The starting design is a 66-residue minibinder with a helix and three strands. Its target is an SPFH domain/Band 7 family protein from Pseudomonadota.

Target sequence: MRLSDETRYPHPVLGPLTNDYTVGEFSVSFSVSENVGTSALTLIHEITLTEPSLLELVKSGKATVGCIVVCRDTYYNQLHKLSFENGSTDFQAGSLLNRVTLRPVIWLNDEKAELTSEFIHPEFGSSITVTQGDIIAIDMEYVITVGKAKLATMESIFELTKVPNMEEGKVEIDLECERIAILLGPKTFEAINLLRGQSMHQSVMLSAVYLPAVMEVLDQLRSNAGTYADRRWYTPFIAKCDLKGITLNENTPLLQGGQALLNNPVAKLEQLMEGDSKNGD

Starting binder: MTLKEFKERLLEISDDPDSVKVEVFKTKRGNYFVVFSYYYDGLQHVKGTKYDKEKDEVDTSKILNN

The binder's third strand pairs with a target strand, with backbone hydrogen bonds from binder Q44 and V46 to target V32 and F30. Alongside, binder F25 and V35 rest on target M140, while T27, R29, N31 and F33 meet the target loop running from P16 to N19.

All structures and outcomes here come from computation rather than experiment. Each variant is compared with the template, the best design so far, and mutations are always in the binder.

## Variant 1: K62H

Binder K62, in a loop, forms a salt bridge with target E25. True or false: K62H would outperform the template.

Prediction: False, it would underperform. H62 finds no lasting contact and the binder shifts. Histidine is shorter and mostly uncharged, so it probably cannot sustain the bridge.

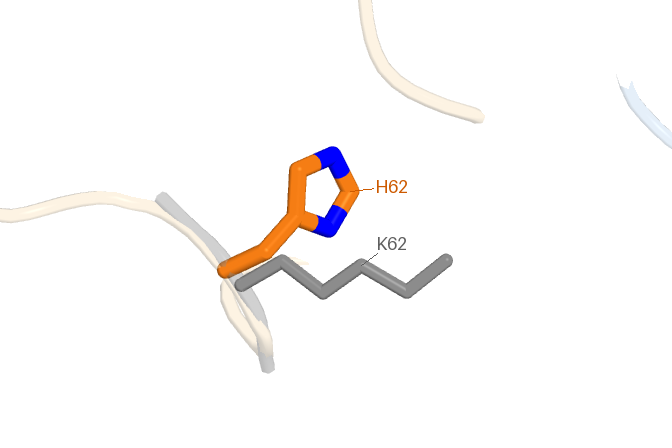
K62H, with the old side chain gray and the new one orange; target residues, blue in these close-ups, are too distant to appear here. Each close-up shows one of several predicted models, with close polar atoms joined by dashes; the text follows the consensus of the predictions, so the two can differ.

## Variant 2: D15N/R29Y/F33I/K47F

Binder D15 makes a backbone hydrogen bond with target N263, while R29, F33 and K47 lie against target N19, P16 and S29, respectively. Do these mutations push affinity up or down?

Prediction: Down. No reliable pose emerges, so the contacts cannot explain the loss.

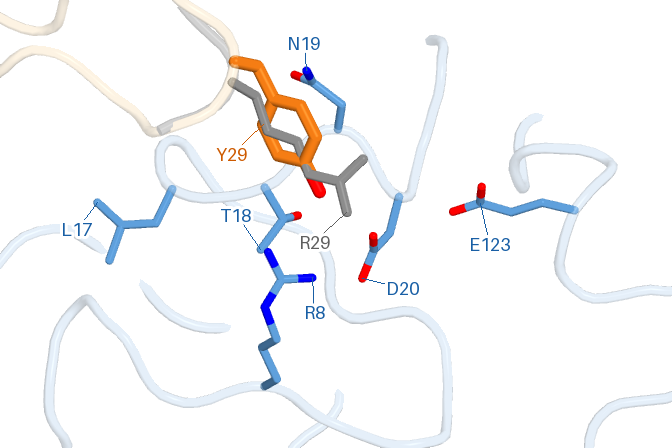
R29Y, overlaid on the template's pose near target L17, T18 and N19.

## Variant 3: S19D/F33E/D41E/G48S

Binder loop residues S19 and D41 have no stable contacts. In the strands, F33 rests on target P16 and G48 grazes target Y142. Would this variant bind any differently from the template?

Prediction: Yes, more strongly, and it becomes the template. D19 forms a salt bridge with target K150, S48 hydrogen-bonds to target Y142, E33 just brushes target M140, and E41 stays free. The binder shifts, and its K28 gains a backbone hydrogen bond with target P16. The new polar pairings plausibly help, though no mutation is tested alone.

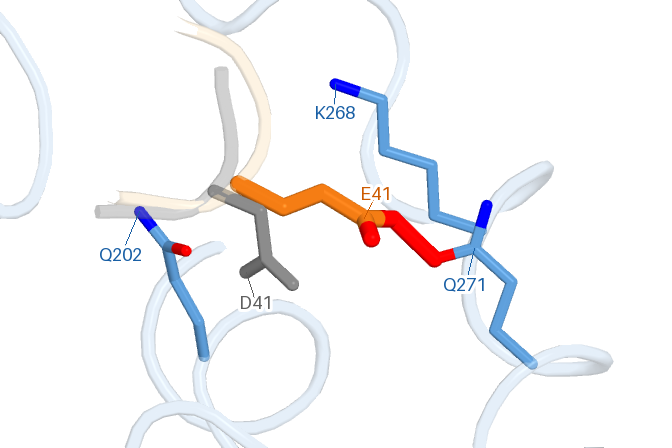
D41E, with target Q202, K268 and Q271.

## Variant 4: D16G/R29K/V35L/K47E

Binder D16 touches target T153 and pairs with K240, and binder R29 hydrogen-bonds to the target backbone at Y21 and G24. Binder V35 covers target M140 and Y142, and K47 meets target S29. Does this variant leave affinity intact?

Prediction: No, affinity drops sharply. The model gives no trustworthy pose, leaving the cause open.

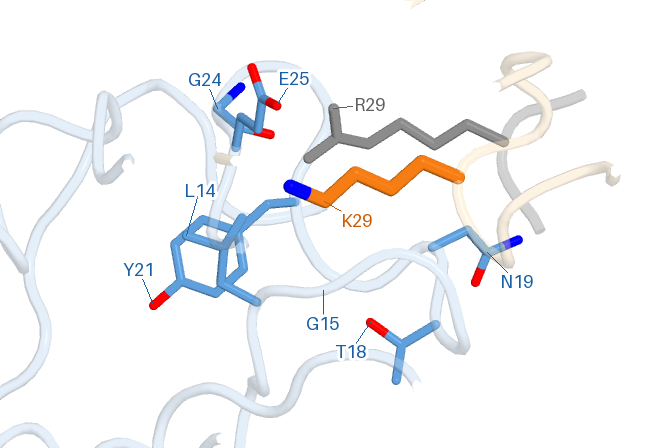
R29K, overlaid on the template's pose near target N19, Y21 and G24.

## Variant 5: F25L

Binder F25, on the first strand, packs against target P16, L17 and M140. Consider F25L: does it raise, lower or preserve binding?

Prediction: It preserves binding, and the template stays. L25 keeps only the M140 contact, suggesting that a smaller hydrophobic side chain suffices here.

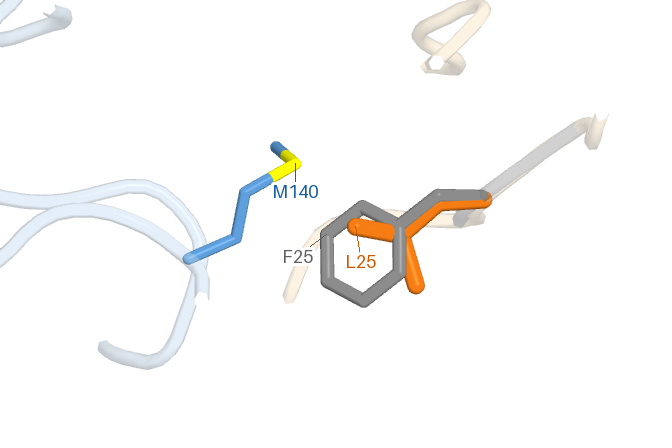
F25L beside target M140.

## Variant 6: L43F

Binder L43, on the third strand, lies against target S33. What is your best estimate: does L43F strengthen, weaken or preserve binding?

Prediction: It preserves binding, by this estimate, so L43 stays. F43 keeps S33 and also reaches target I44. There appears to be room for a ring but little reward for it.

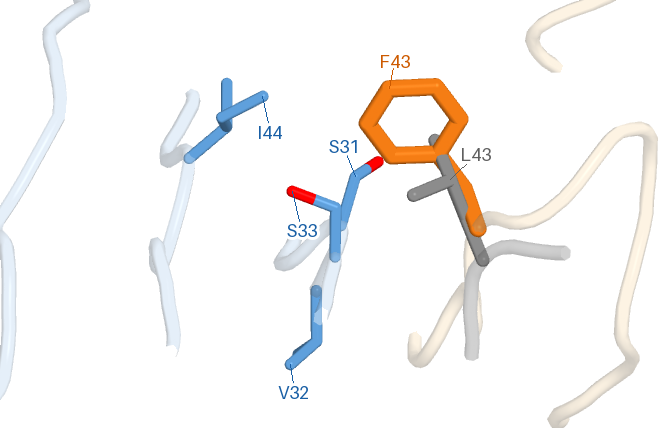
L43F, with target S33 and I44.

## Variant 7: L11F/I13N/P17A/Y40F

Binder L11 and I13 in the helix, P17 in a loop and Y40 on the second strand all lack steady target contacts. True or false: this variant would outperform the template.

Prediction: False, it would underperform. The replacements gain no contacts, and binder F25 loses target L17. An indirect effect on the binder's shape is possible, but the contacts say little.

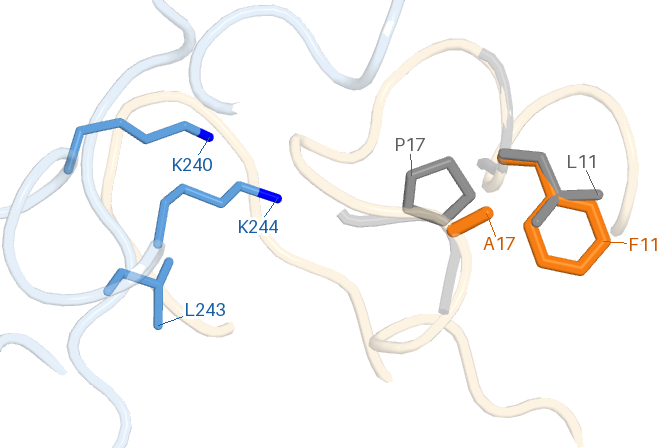
P17A and L11F, with target K240, L243 and K244.

## Variant 8: E12Y/D16H/Q44K/K47R

Binder E12 is free, D16 pairs with target K240, and K47 touches target S29. Beyond its strand pairing, binder Q44 packs against target V32 and I144 and hydrogen-bonds to the T145 backbone. In your opinion, does affinity go up or down?

Prediction: Down, and by a lot. With no dependable pose, the loss cannot be traced to any one mutation.

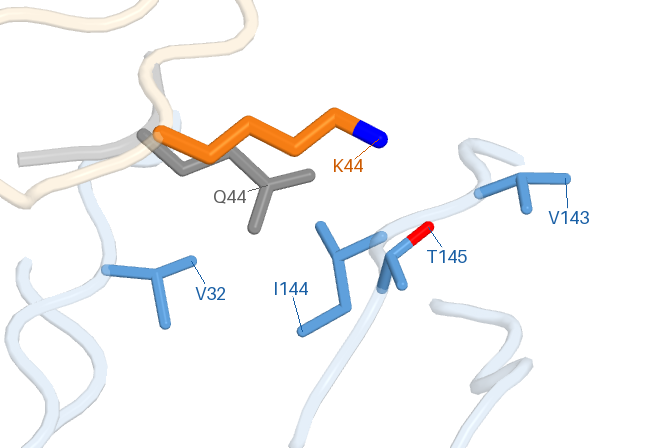
Q44K, overlaid on the template's pose near target V32, I144 and T145.

## Variant 9: E41L

Binder E41 sits in the loop between the second and third strands, without a lasting contact. Would E41L change how the binder holds the target?

Prediction: Yes, it binds more strongly and becomes the template. L41 nestles against target I157, R179, R232 and P236, and binder Y40 now reaches target R179, although R29 loses target N19. Leucine probably suits the nonpolar surface formed by isoleucine, proline and the arginines' carbon chains.

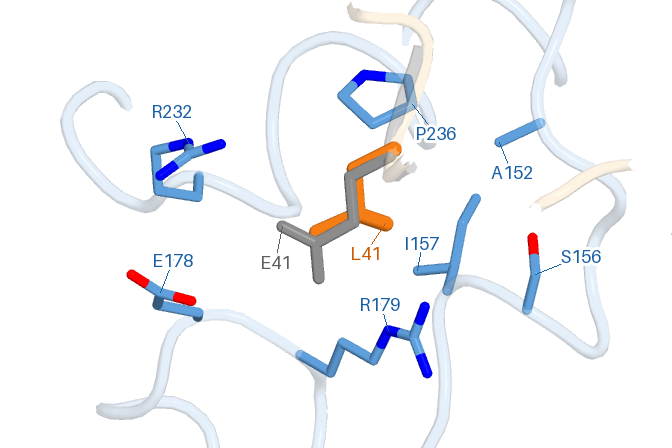
E41L, with target I157, R179, R232 and P236.

## Variant 10: V46L

Binder V46 pairs with the backbone of target F30 and packs against target Y142 and I144. Does V46L leave affinity intact?

Prediction: No, affinity falls steeply. L46 keeps the backbone bond and I144 but loses Y142, as does binder S48. The site seems sensitive to shape: compact valine, which favors strands, likely fits where the longer leucine disturbs its neighbors.

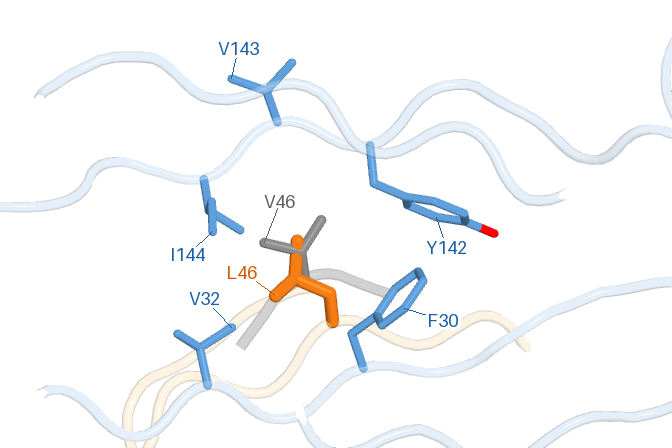
V46L, with target F30, Y142 and I144.

## Variant 11: Y40D/Q44M/H45L/N65Y

Binder Y40, Q44 and H45 hydrogen-bond to target R179, T145 and S31, respectively, while N65 is free. Consider this set: does it raise, lower or preserve binding?

Prediction: It lowers binding. D40 forms salt bridges with target R179 and R232, and Y65 hydrogen-bonds to R179. However, nonpolar M44 and L45 give up the bonds to target T145 and S31, which may outweigh those gains.

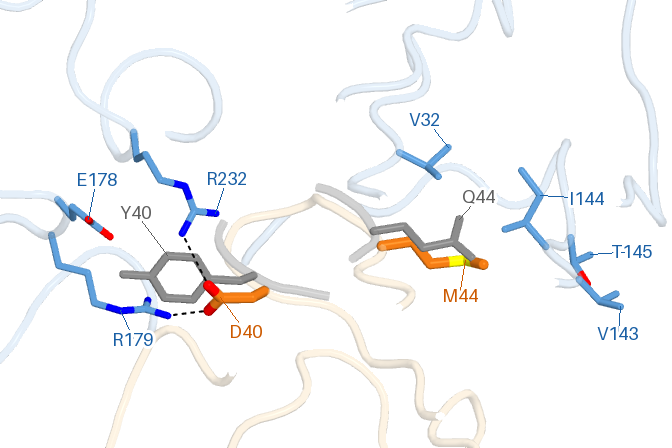
Q44M and Y40D, with target I144, T145, R179 and R232.

## Variant 12: T27D/L41N/Q44S/V46I

Binder T27 touches target P16, L41 occupies the patch around target I157, and Q44 and V46 both rest on target I144. By your estimate, is binding strengthened, weakened or preserved?

Prediction: It is greatly weakened. The binder shifts, and although D27 keeps P16, polar N41 leaves its patch. S44 loses the bond to target T145, and neither S44 nor I46 reaches I144. These losses probably add up.

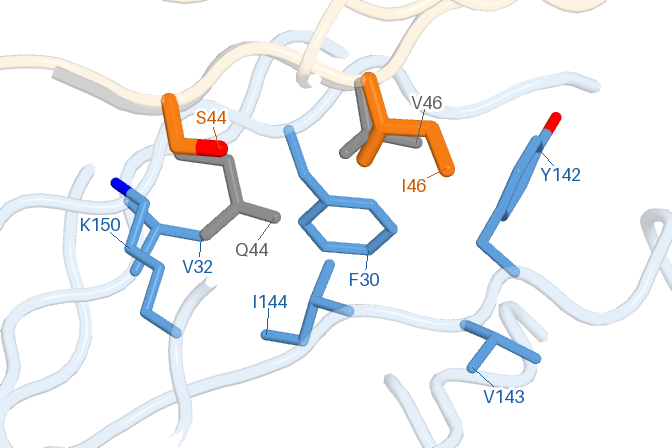
V46I and Q44S, with target F30, V32, Y142 and I144.

## Variant 13: L41I

Binder L41 contacts target I157, R179, R232 and P236. True or false: L41I would outperform the template.

Prediction: False, the two would tie, and L41 stays. I41 keeps both arginines and trades I157 and P236 for target E178. This patch seems to accept either branched hydrophobic shape.

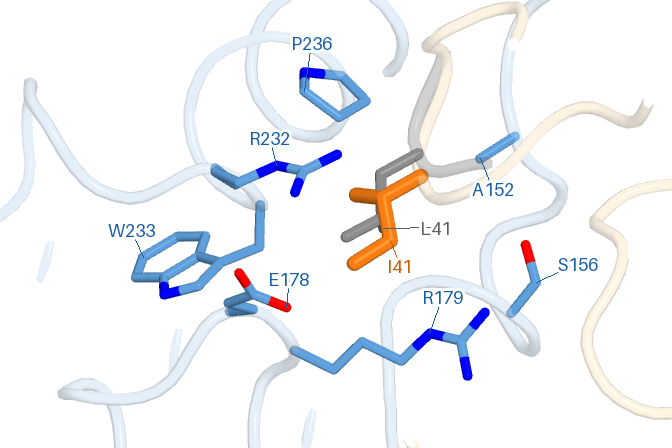
L41I, with target E178, R179, R232 and P236.

## Variant 14: F25Y/R29K/Y40R/Q44S

Binder F25 covers target L17 and M140. Binder R29 hydrogen-bonds to the target backbone at Y21 and G24, Y40 to target R179, and Q44 to target T145. Would you expect affinity to move up or down?

Prediction: Down. In a shifted pose, Y25 keeps only M140, K29 moves to target T18 and N19, and S44 retains just its strand pairing. R40 makes no stable contact, perhaps repelled by the target's arginines. Any of these could contribute.

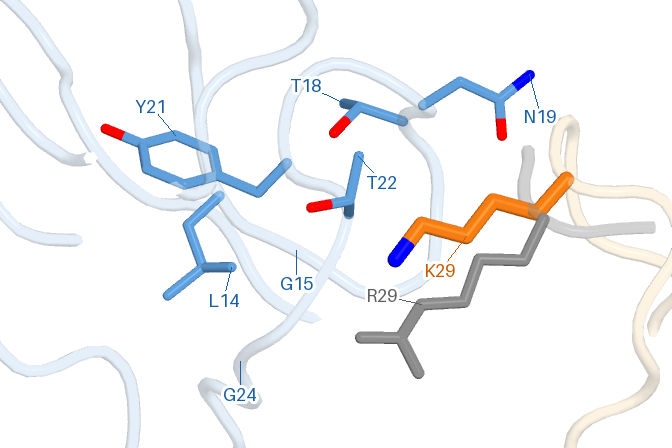
R29K, with target T18, N19, Y21 and G24.

## Variant 15: D15N/D19E/L41R/H45F

Binder D15 touches target A152, D19 pairs with target K150, L41 sits among target I157, R179, R232 and P236, and H45 hydrogen-bonds to target S31. Would this variant bind any differently?

Prediction: Yes, far more weakly. The binder shifts, N15, E19 and R41 all disengage, and F45 merely leans on S31. Putting a positive charge at 41, beside two target arginines, is one plausible cause among several.

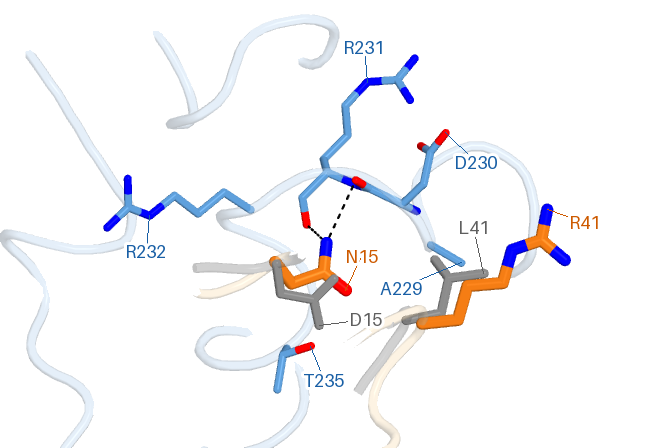
L41R and D15N, with target D230, R231 and R232.

## Variant 16: T27G

Binder T27, on the first strand, rests against target P16. Does T27G leave affinity intact?

Prediction: No, affinity actually increases, making this the template. G27 only grazes target L17, but its neighbors rearrange. Binder K28 moves its backbone bond from target P16 to L17, and R29 exchanges the target's Y21 backbone for that of G15 and T18. Removing the side chain probably lets the two loops settle together.

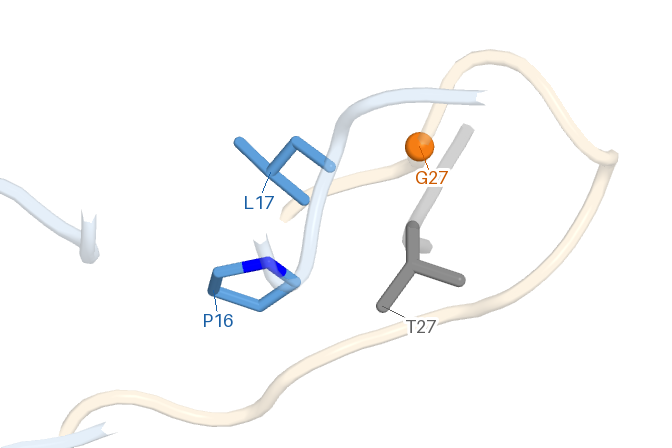
T27G beside target P16 and L17.

## What this target wants

The best design carries S19D/T27G/F33E/D41L/G48S and is predicted to bind far better than the start, with a confidently modelled interface.

Final binder: MTLKEFKERLLEISDDPDDVKVEVFKGKRGNYEVVFSYYYLGLQHVKSTKYDKEKDEVDTSKILNN

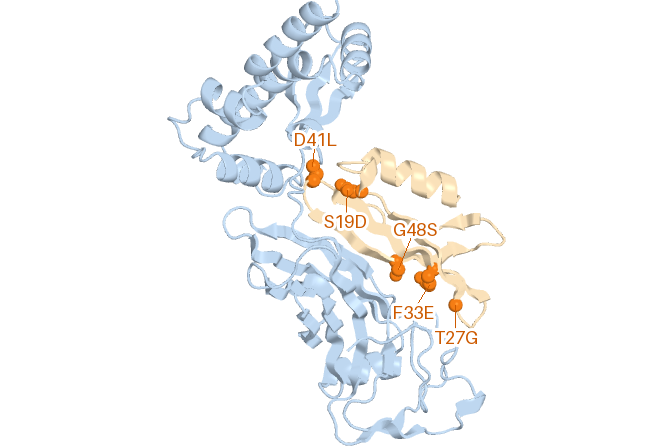
The final complex, with the target pale blue, the binder pale orange and side chains that differ from the start as orange spheres.

The predictions favor keeping the third strand paired with target F30 and V32, with valine at binder 46 against target Y142 and I144. Polar Q44 and H45 also look worth keeping for their bonds to target T145 and S31, although they are only ever changed in groups.

Around that strand, the models favor leucine or isoleucine at binder 41 near target R179 and R232, glycine at 27 beside the target's P16 loop, and lysine at 62 opposite target E25. Binder D19 and S48, which reach target K150 and Y142, arrive together with E33, so their separate worth is unknown. Binder positions 25 and 43 accept either leucine or phenylalanine.

The predictions argue against leucine at 46, histidine at 62 and, less directly, polar or charged residues at 41. They also caution against giving up the strand's hydrogen bonds for new contacts elsewhere.